# Nanobody design notes: TIGR04076 family protein

## Starting point: a CDR2 and CDR3 interface

The target was a bacterial TIGR04076 family protein, possibly one domain of a longer chain. The binder was a nanobody of 118 residues. The structures and binding outcomes described here were computed, not measured. Both chains are numbered sequentially.

Target sequence: MAKDPGIGYRVMATIIGAKGTCSAGHEVGESFEISCHNSGGLCGFFYHDIFPSLSTFQFGGSLPWWEGDTISLQCPDSDNLVTLKLERSERK

Starting nanobody: QVQLVETGGGLVQAGGSLRLSCATSGFTLEKAVLGWYRQAPGKERELVASITDNGNAYYADSVKGRFTISRDNAKNTISLEMNSLKPDDTAVYYCNIDDVGYYGRSNWGQGTQVTVSS

Modelled complex:
Amino acid sequence: MAKDPGIGYRVMATIIGAKGTCSAGHEVGESFEISCHNSGGLCGFFYHDIFPSLSTFQFGGSLPWWEGDTISLQCPDSDNLVTLKLERSERK
Amino acid sequence: QVQLVETGGGLVQAGGSLRLSCATSGFTLEKAVLGWYRQAPGKERELVASITDNGNAYYADSVKGRFTISRDNAKNTISLEMNSLKPDDTAVYYCNIDDVGYYGRSNWGQGTQVTVSS
Repeated sequence: MAKDPGIGYRVMATIIGAKGTCSAGHEVGESFEISCHNSGGLCGFFYHDIFPSLSTFQFGGSLPWWEGDTISLQCPDSDNLVTLKLERSERK
Repeated sequence: QVQLVETGGGLVQAGGSLRLSCATSGFTLEKAVLGWYRQAPGKERELVASITDNGNAYYADSVKGRFTISRDNAKNTISLEMNSLKPDDTAVYYCNIDDVGYYGRSNWGQGTQVTVSS
């Protein structure tokens, strides 16, 4: 069982929208902590797809089109199109 | 270039109603997830309601049945009708656009204070 070493920023994930029903059972309003060591229970396909963004985000990086400490990502299942918001904050 | 402006906040007695409005510019609202969030003093910002481009709406359990989110893409506005207000609804309310295309942008307004007195 993997342990989360608590490095980098704390990242909270919230499911903020969906066009249909997620086959992995994610529901809008669901919120959980996520990191490179802890999927937080996110669907494996979604977690895999977002990992490059998550790792950049968790460790304080940015891309030219990101602003601030909040980003949005979408599930590769385009039919149901679950939308995830990540928010980062300093760990205490 | 990108702007969100909230209006409609204020002081209201418990049981009263308010309608928040968010004027948006510099966005294409199609395919965006639009939302209202609130932050009470000493608490984390929380999702209150969201709406997708196909009209699917979500409401937090604490506001379900009392609040209604809507979007008007032609007028570039997002609204939150708030009825049967309670003191626990006191917070700064923010509108938010999550443009999740290539850019993955998440943009916030400045916030509008809602205060519900008992």

The starting design sat mainly against target strands. In CDR2, Ser50 and Asn56 hydrogen-bonded to target backbone around Ile16 to Lys19, Asp53 formed a salt bridge with Lys19, and Tyr58 packed on Val28 and Gly29. In CDR3, Asp98 made a salt bridge with Lys85 and touched Ile16 and Ser72, Val100 packed on Gln74 and Thr83, and Tyr103 packed on Trp65. Val33 of CDR1 lay against Ile16 and Thr83. At the outset, this design was the current lead.

## The CDR1 and CDR2 face

The first step paired Y58I in CDR2 with Y102P in CDR3. The double mutant was inferior by the score, so the starting design remained the current lead. Tyr58 had packed on the target's Val28 and Gly29, whereas Tyr102 had no steady contact. Losing the aromatic ring at 58 may have mattered, but the variant's placement was uncertain and the two mutations were not separated.

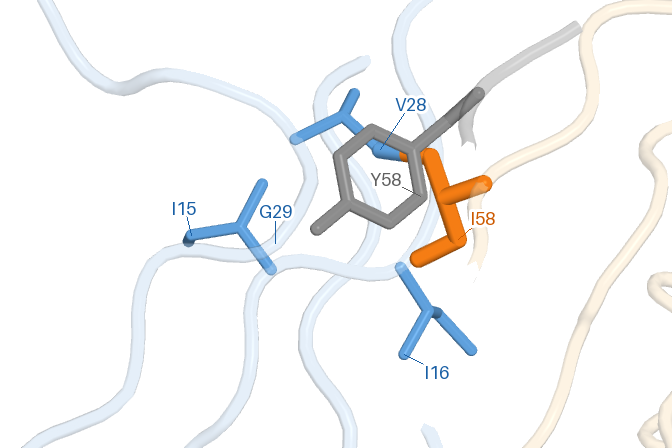
Y58I in the binder near target residues Ile15, Ile16, Val28 and Gly29, with the old side chain in gray, the new one in orange and the target in blue. Throughout, dashed lines are the polar contacts of just the one model drawn; some don't hold up in repeat predictions, and the text doesn't count them.

The next step combined V33Q in CDR1 with D53A in CDR2. Predicted affinity fell, and the current lead was kept. Val33 had packed on target Ile16 and Thr83, and Asp53 had paired with Lys19. The changes put a polar side chain in a partly nonpolar spot and removed a negative charge facing a lysine; either could have contributed. The variant's own contacts could not be modelled reliably.

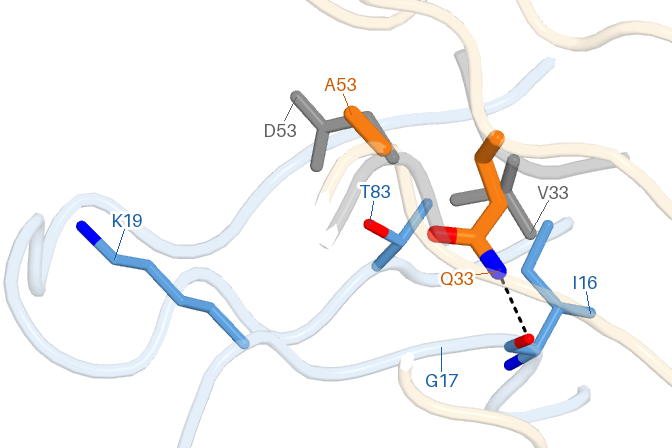
V33Q and D53A in the binder, with target residues Ile16, Gly17, Lys19 and Thr83.

## Positions 50 and 104, beside Ile16 and Trp66

S50T in CDR2 was tried with G104Q in CDR3. The pair ranked higher and became the current lead. Thr50 kept the hydrogen bond to the backbone of target Ile16 and added packing on that residue. Gln104 kept Gly104's backbone pairing with Ser72, while its new side chain hydrogen-bonded to Ser53 and Trp66 and packed on Leu73. The extra polar reach of glutamine probably helped, though the credit could not be divided.

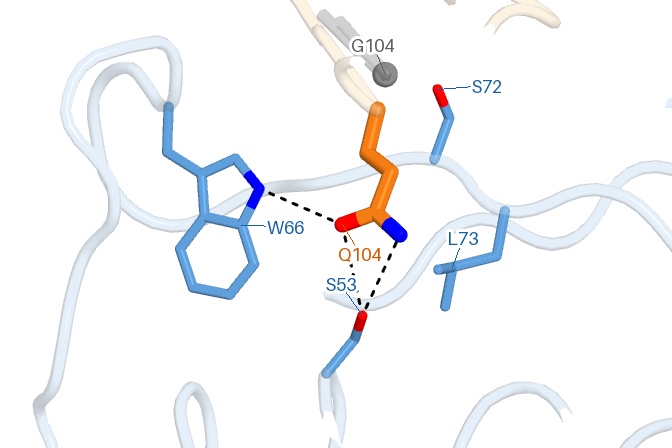
G104Q in the binder, with target residues Ser53, Trp66, Ser72 and Leu73.

V33D and Q104E were then made together. This variant was predicted to bind much more weakly, and the current lead stood. Val33 had touched Ile16 and Thr83, and Gln104 had held Ser53 and Trp66. Both mutations introduced a negative charge, at one site in place of a nonpolar side chain and at the other in place of a neutral amide, which may explain the loss. No trustworthy pose showed what replaced the old contacts.

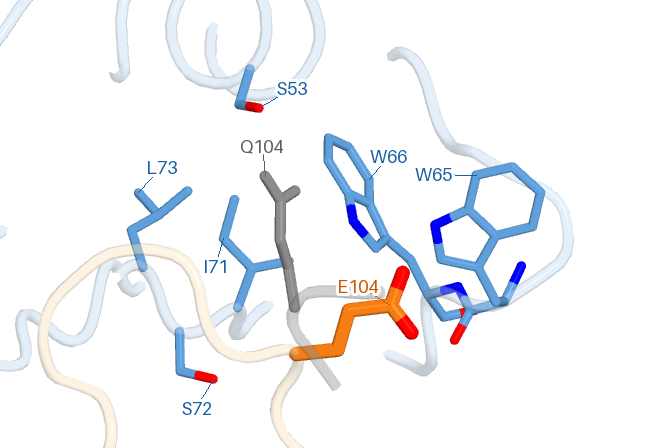
Q104E laid onto the earlier design's pose, with target residues Ser53, Trp65, Trp66, Ile71, Ser72 and Leu73.

## Along CDR3, from Gln74 to Glu67

V100P and N107R both fell in CDR3. The modelled interface improved, and this design became the current lead. Val100 had packed on target Gln74 and Thr83; Pro100 covered those two plus Ser72 and Leu73. Asn107 had hydrogen-bonded to Glu67, and Arg107 formed a salt bridge with it instead. Opposite charges offer a plausible reason at 107, but the share due to each mutation is unknown. Some contacts from Ser106 and Trp108 to Thr70 and Lys85 were lost.

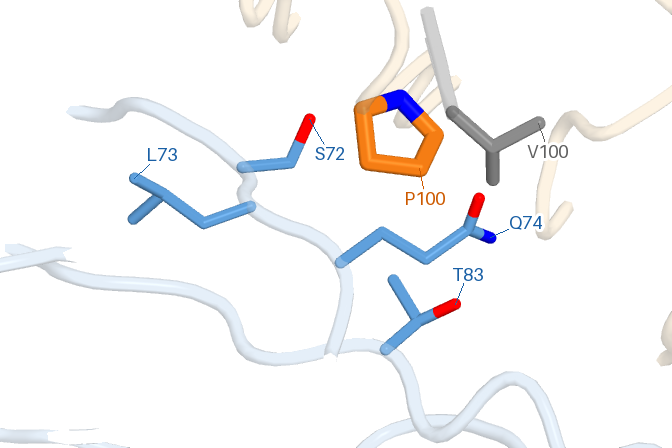
V100P in the binder, with target residues Ser72, Leu73, Gln74 and Thr83.

N96D was joined to Q104L. The variant ranked far lower, leaving the current lead in place. Asn96 had hydrogen-bonded to target Lys85, and Gln104 to Ser53 and Trp66. Leucine's side chain cannot form hydrogen bonds, a likely cost at 104. An aspartate near Lys85 might have seemed favorable by charge, so the contacts leave the role of N96D unexplained.

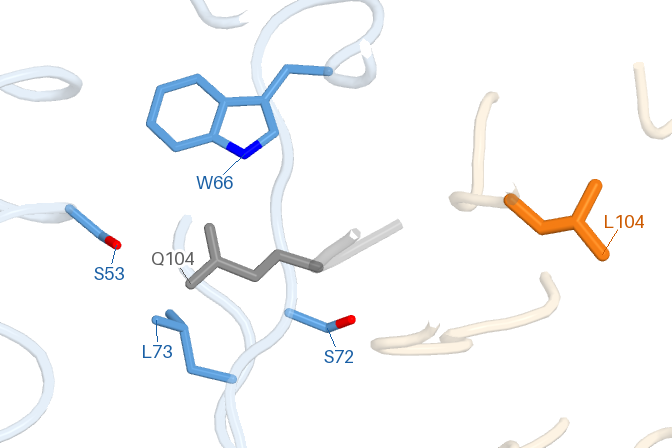
Q104L laid onto the earlier design's pose, with target residues Ser53, Trp66, Ser72 and Leu73.

Y102L and Y103F changed neighboring tyrosines. The score was essentially level, and the current lead was retained. Residue 102 only grazed target Trp65 before and after. At 103, phenylalanine packed on Trp65 as tyrosine had, which suggests that the aromatic ring mattered more there than the hydroxyl. Arg107 also gained a hydrogen bond to the backbone of Trp65.

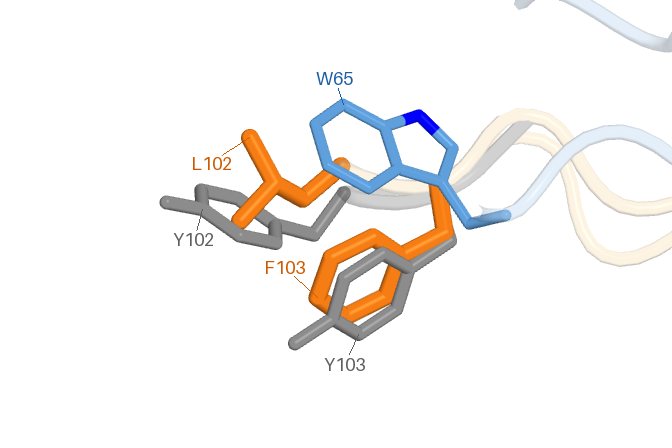
Y103F and Y102L in the binder, with target residue Trp65.

## Around Lys85

D98L and S106G were introduced together in CDR3. Predicted affinity fell steeply, and the current lead did not change. Asp98 had packed on target Ile16 and Ser72 while holding a salt bridge with Lys85; Ser106 had hydrogen-bonded to Lys85 and packed on Thr70 and Ile71. Leucine carries no charge to match the lysine, and glycine has no side chain to offer. The new placement was not dependable enough to read further.

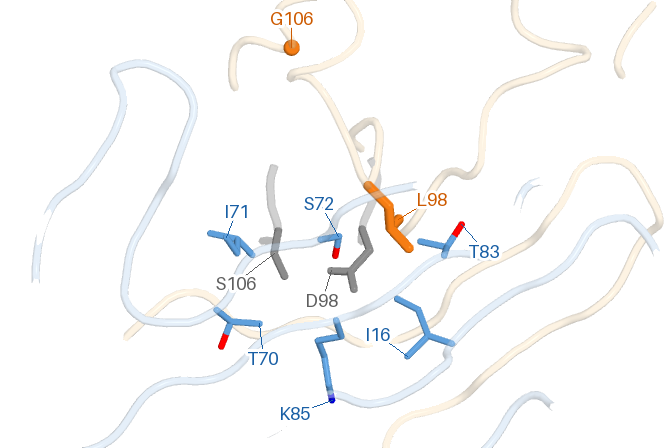
D98L and S106G in the binder, with target residues Ile16, Thr70, Ile71, Ser72, Thr83 and Lys85.

Y58R in CDR2 accompanied Q104Y in CDR3. The combination was inferior by a wide margin, so the current lead was carried on. Tyr58 had packed on target Val28 and Gly29, and Gln104 had bonded to Ser53 and Trp66. Arginine lacks the ring of tyrosine, and tyrosine lacks the amide of glutamine; both exchanges may have hurt, but the pose was too unsure to tell.

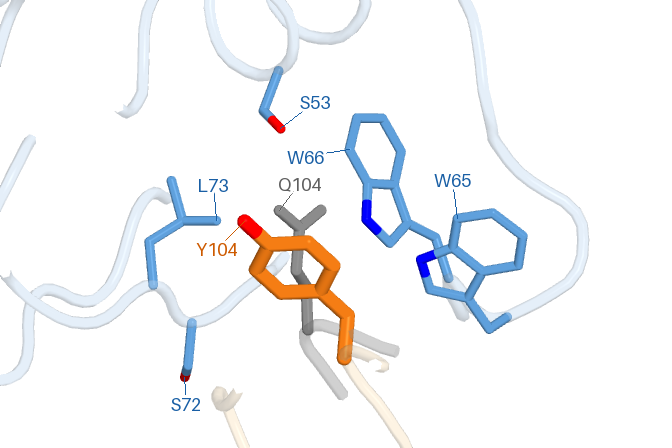
Q104Y in the binder, with target residues Ser53, Trp65, Trp66, Ser72 and Leu73.

T50S and D98N came in the next step. This variant was predicted to bind far more weakly, and the current lead was unchanged. Ser50 kept its hydrogen bond to the backbone of target Ile16 but lost the packing there. Asn98 still packed on Ile16 and Ser72, yet its salt bridge with Lys85 was gone, as were the hydrogen bonds from Asn96 and Ser106 to that lysine. Loss of the negative charge is the likeliest cause. New packing by Leu47 and Trp108 did not compensate.

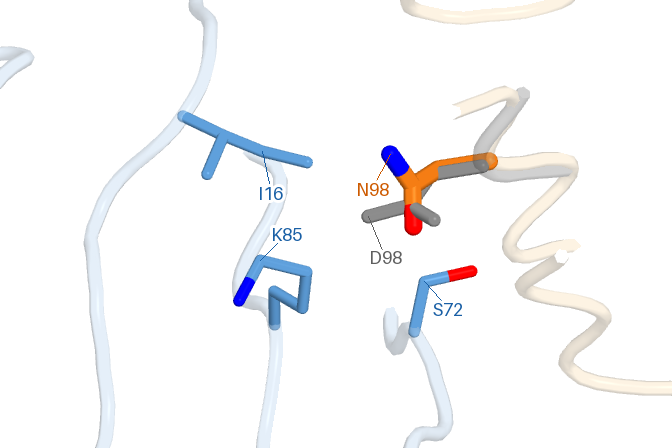
D98N in the binder, with target residues Ile16, Ser72 and Lys85.

N54H in CDR2 was tested alongside D98P in CDR3. The modelled interface deteriorated sharply, and the current lead held. Asn54 had packed on target Lys19, while Asp98 had bridged to Lys85. Proline has no charge with which to answer Lys85, probably a serious loss. The effect of N54H could not be read from an uncertain pose.

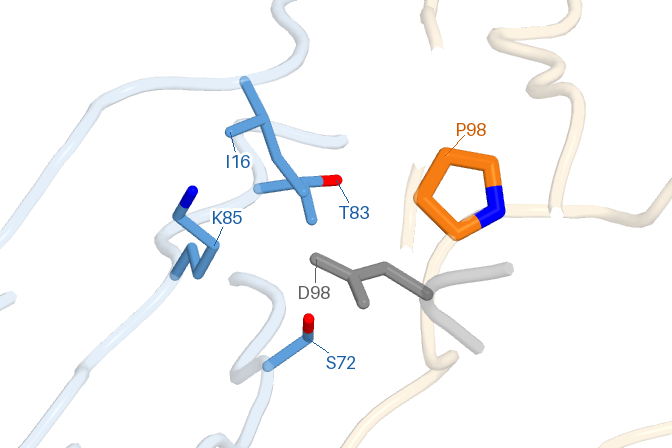
D98P in the binder, with target residues Ile16, Ser72, Thr83 and Lys85.

## Nonpolar contacts at 33 and 100, and the aromatic at 103

V33I was combined with P100V. The pair ranked lower, and the current lead remained. Ile33 still packed on target Ile16 and Thr83, so its contacts gave no reason for the drop. Val100 touched only Gln74, whereas Pro100 had also covered Ser72, Leu73 and Thr83. That smaller contact was the more visible loss, despite new contacts from Arg105 and Ser106.

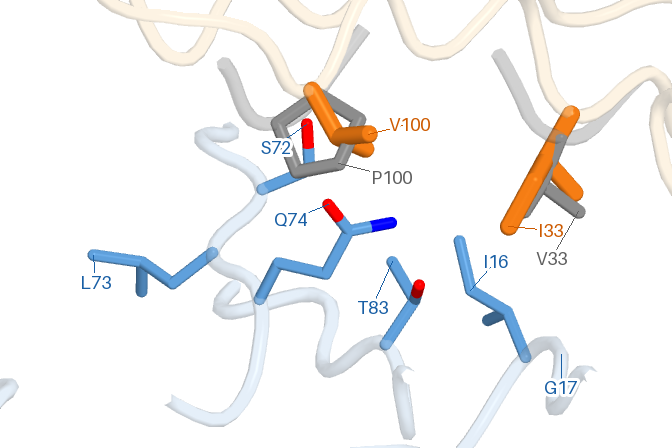
P100V and V33I in the binder, with target residues Ile16, Gly17, Ser72, Leu73, Gln74 and Thr83.

D98Y and Y103V both altered CDR3. By the score the result was far inferior, and the current lead was kept. Asp98 had paired with target Lys85, and Tyr103 had packed on Trp65. One mutation removed a negative charge, the other an aromatic ring, so either may have contributed. The variant's contacts were not resolved with confidence.

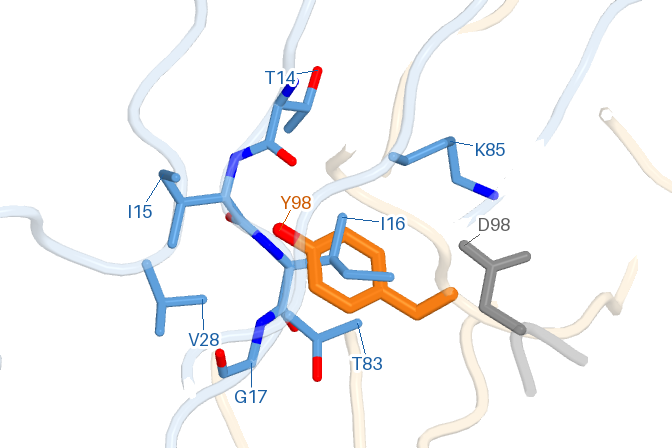
D98Y laid onto the earlier design's pose, with target residues Thr14, Ile15, Ile16, Gly17, Val28, Thr83 and Lys85.

## CDR2 against Val28 and Lys19

Y58V was paired with Q104S. Predicted affinity dropped heavily, and the current lead stayed. Valine offers less surface than tyrosine for target Val28 and Gly29, and serine is shorter than the glutamine that had reached Ser53 and Trp66. Smaller side chains at both sites fit the decline, although no firm pose confirmed it.

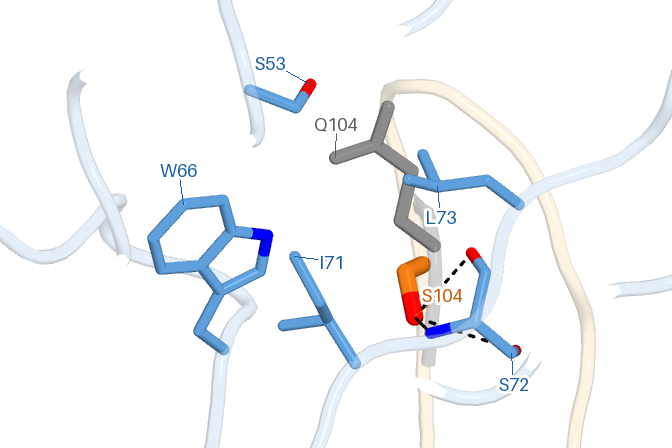
Q104S in the binder, with target residues Ser53, Trp66, Ile71, Ser72 and Leu73.

K31G in CDR1 was made with N54E in CDR2. The double mutant ranked higher and became the current lead. Residue 31 had no steady target contact before or after. Glu54 packed on target Lys19, as Asn54 had, and its negative charge may suit the lysine better. Asp53 lost its salt bridge with Lys19, while Ser106, Arg107 and Trp108 gained contacts at Thr70 and Trp65. The benefit could not be assigned to one mutation.

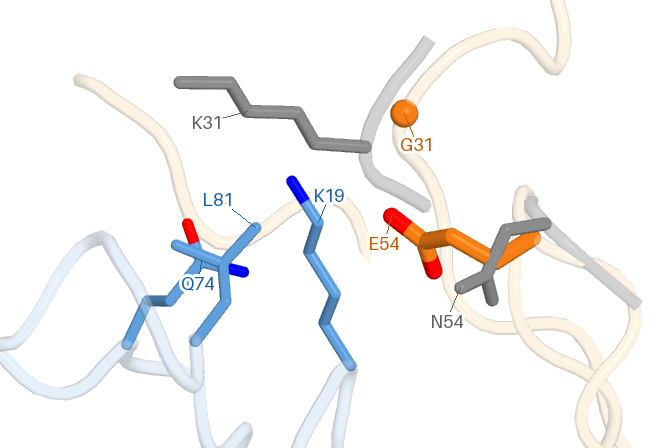
N54E and K31G in the binder, with target residues Lys19, Gln74 and Leu81.

Y58N and D98S were tried together. The variant was predicted to bind much more weakly, and the current lead was not replaced. Asn58 kept contact with target Val28 but not Gly29. Ser98 only skimmed Ile16, Ser72 and Lys85, and hydrogen bonds from Asn96 and Ser106 to Lys85 disappeared. The missing negative charge at 98 again offers a likely reason.

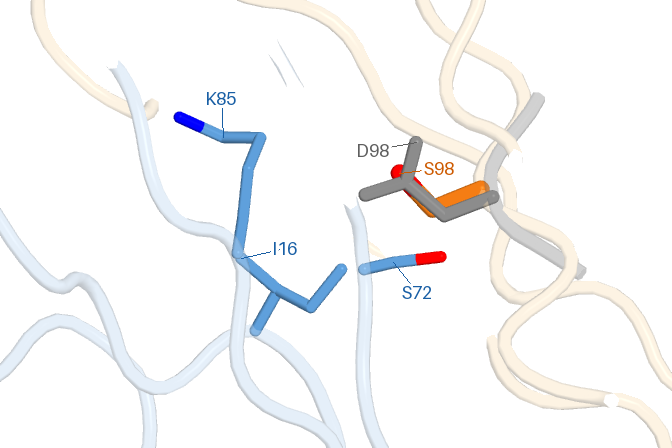
D98S in the binder, with target residues Ile16, Ser72 and Lys85.

T50S was joined to E54D, both in CDR2. The modelled interface deteriorated, and the current lead was retained. Ser50 kept its hydrogen bond to the backbone of target Ile16 without the packing. Asp54 kept the negative charge but made only slight contact with Lys19, perhaps because its side chain is shorter than glutamate's.

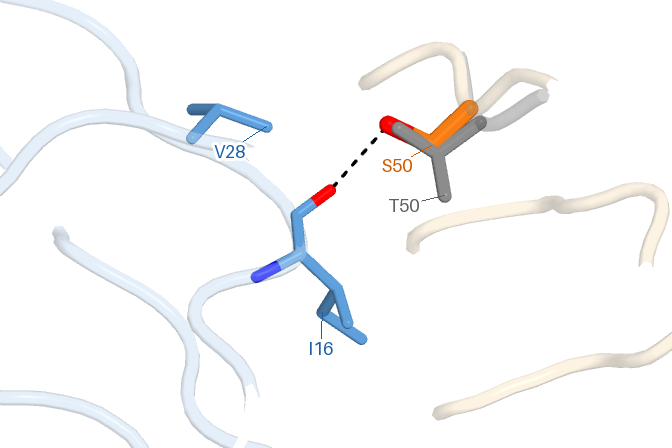
T50S in the binder, with target residues Ile16 and Val28.

## The resulting interface

The best design carried K31G, S50T, N54E, V100P, G104Q and N107R. It ranked far higher than the starting design, with moderate confidence in its modelled interface.

Final nanobody: QVQLVETGGGLVQAGGSLRLSCATSGFTLEGAVLGWYRQAPGKERELVATITDEGNAYYADSVKGRFTISRDNAKNTISLEMNSLKPDDTAVYYCNIDDPGYYQRSRWGQGTQVTVSS

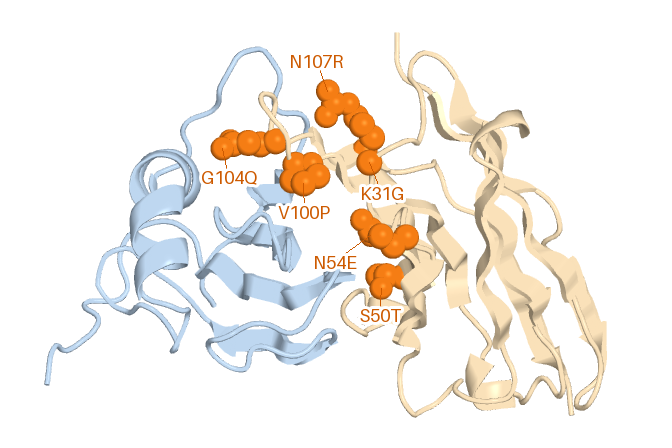
The whole final complex, with the target in pale blue, the binder in pale orange and the side chains that differ from the start as orange spheres.

## What this target wants from a binder

The predictions favor a negative charge at binder position 98, facing target Lys85. Leucine, asparagine, proline, tyrosine and serine there all came with large losses, though always beside a second mutation. Asn96 and Ser106 also reached Lys85, but their separate worth is unsettled.

At 104, they favor glutamine, which reached Ser53 and Trp66. Glutamate, leucine, tyrosine and serine all accompanied large declines. An aromatic residue looks best at 58, against Val28 and Gly29, and at 103, against Trp65, where phenylalanine served about as well as tyrosine.

Position 33 appears to suit a modest nonpolar side chain; valine was never bettered. Proline at 100 gave broader contact than valine, and arginine at 107 matched the charge of Glu67. Glutamate at 54 seems to suit Lys19 better than the shorter aspartate, and threonine at 50 adds packing on Ile16, but these CDR2 preferences were never tested alone.

The predictions advise against removing the charge at 98, replacing the glutamine at 104 or giving up the aromatic rings at 58 and 103.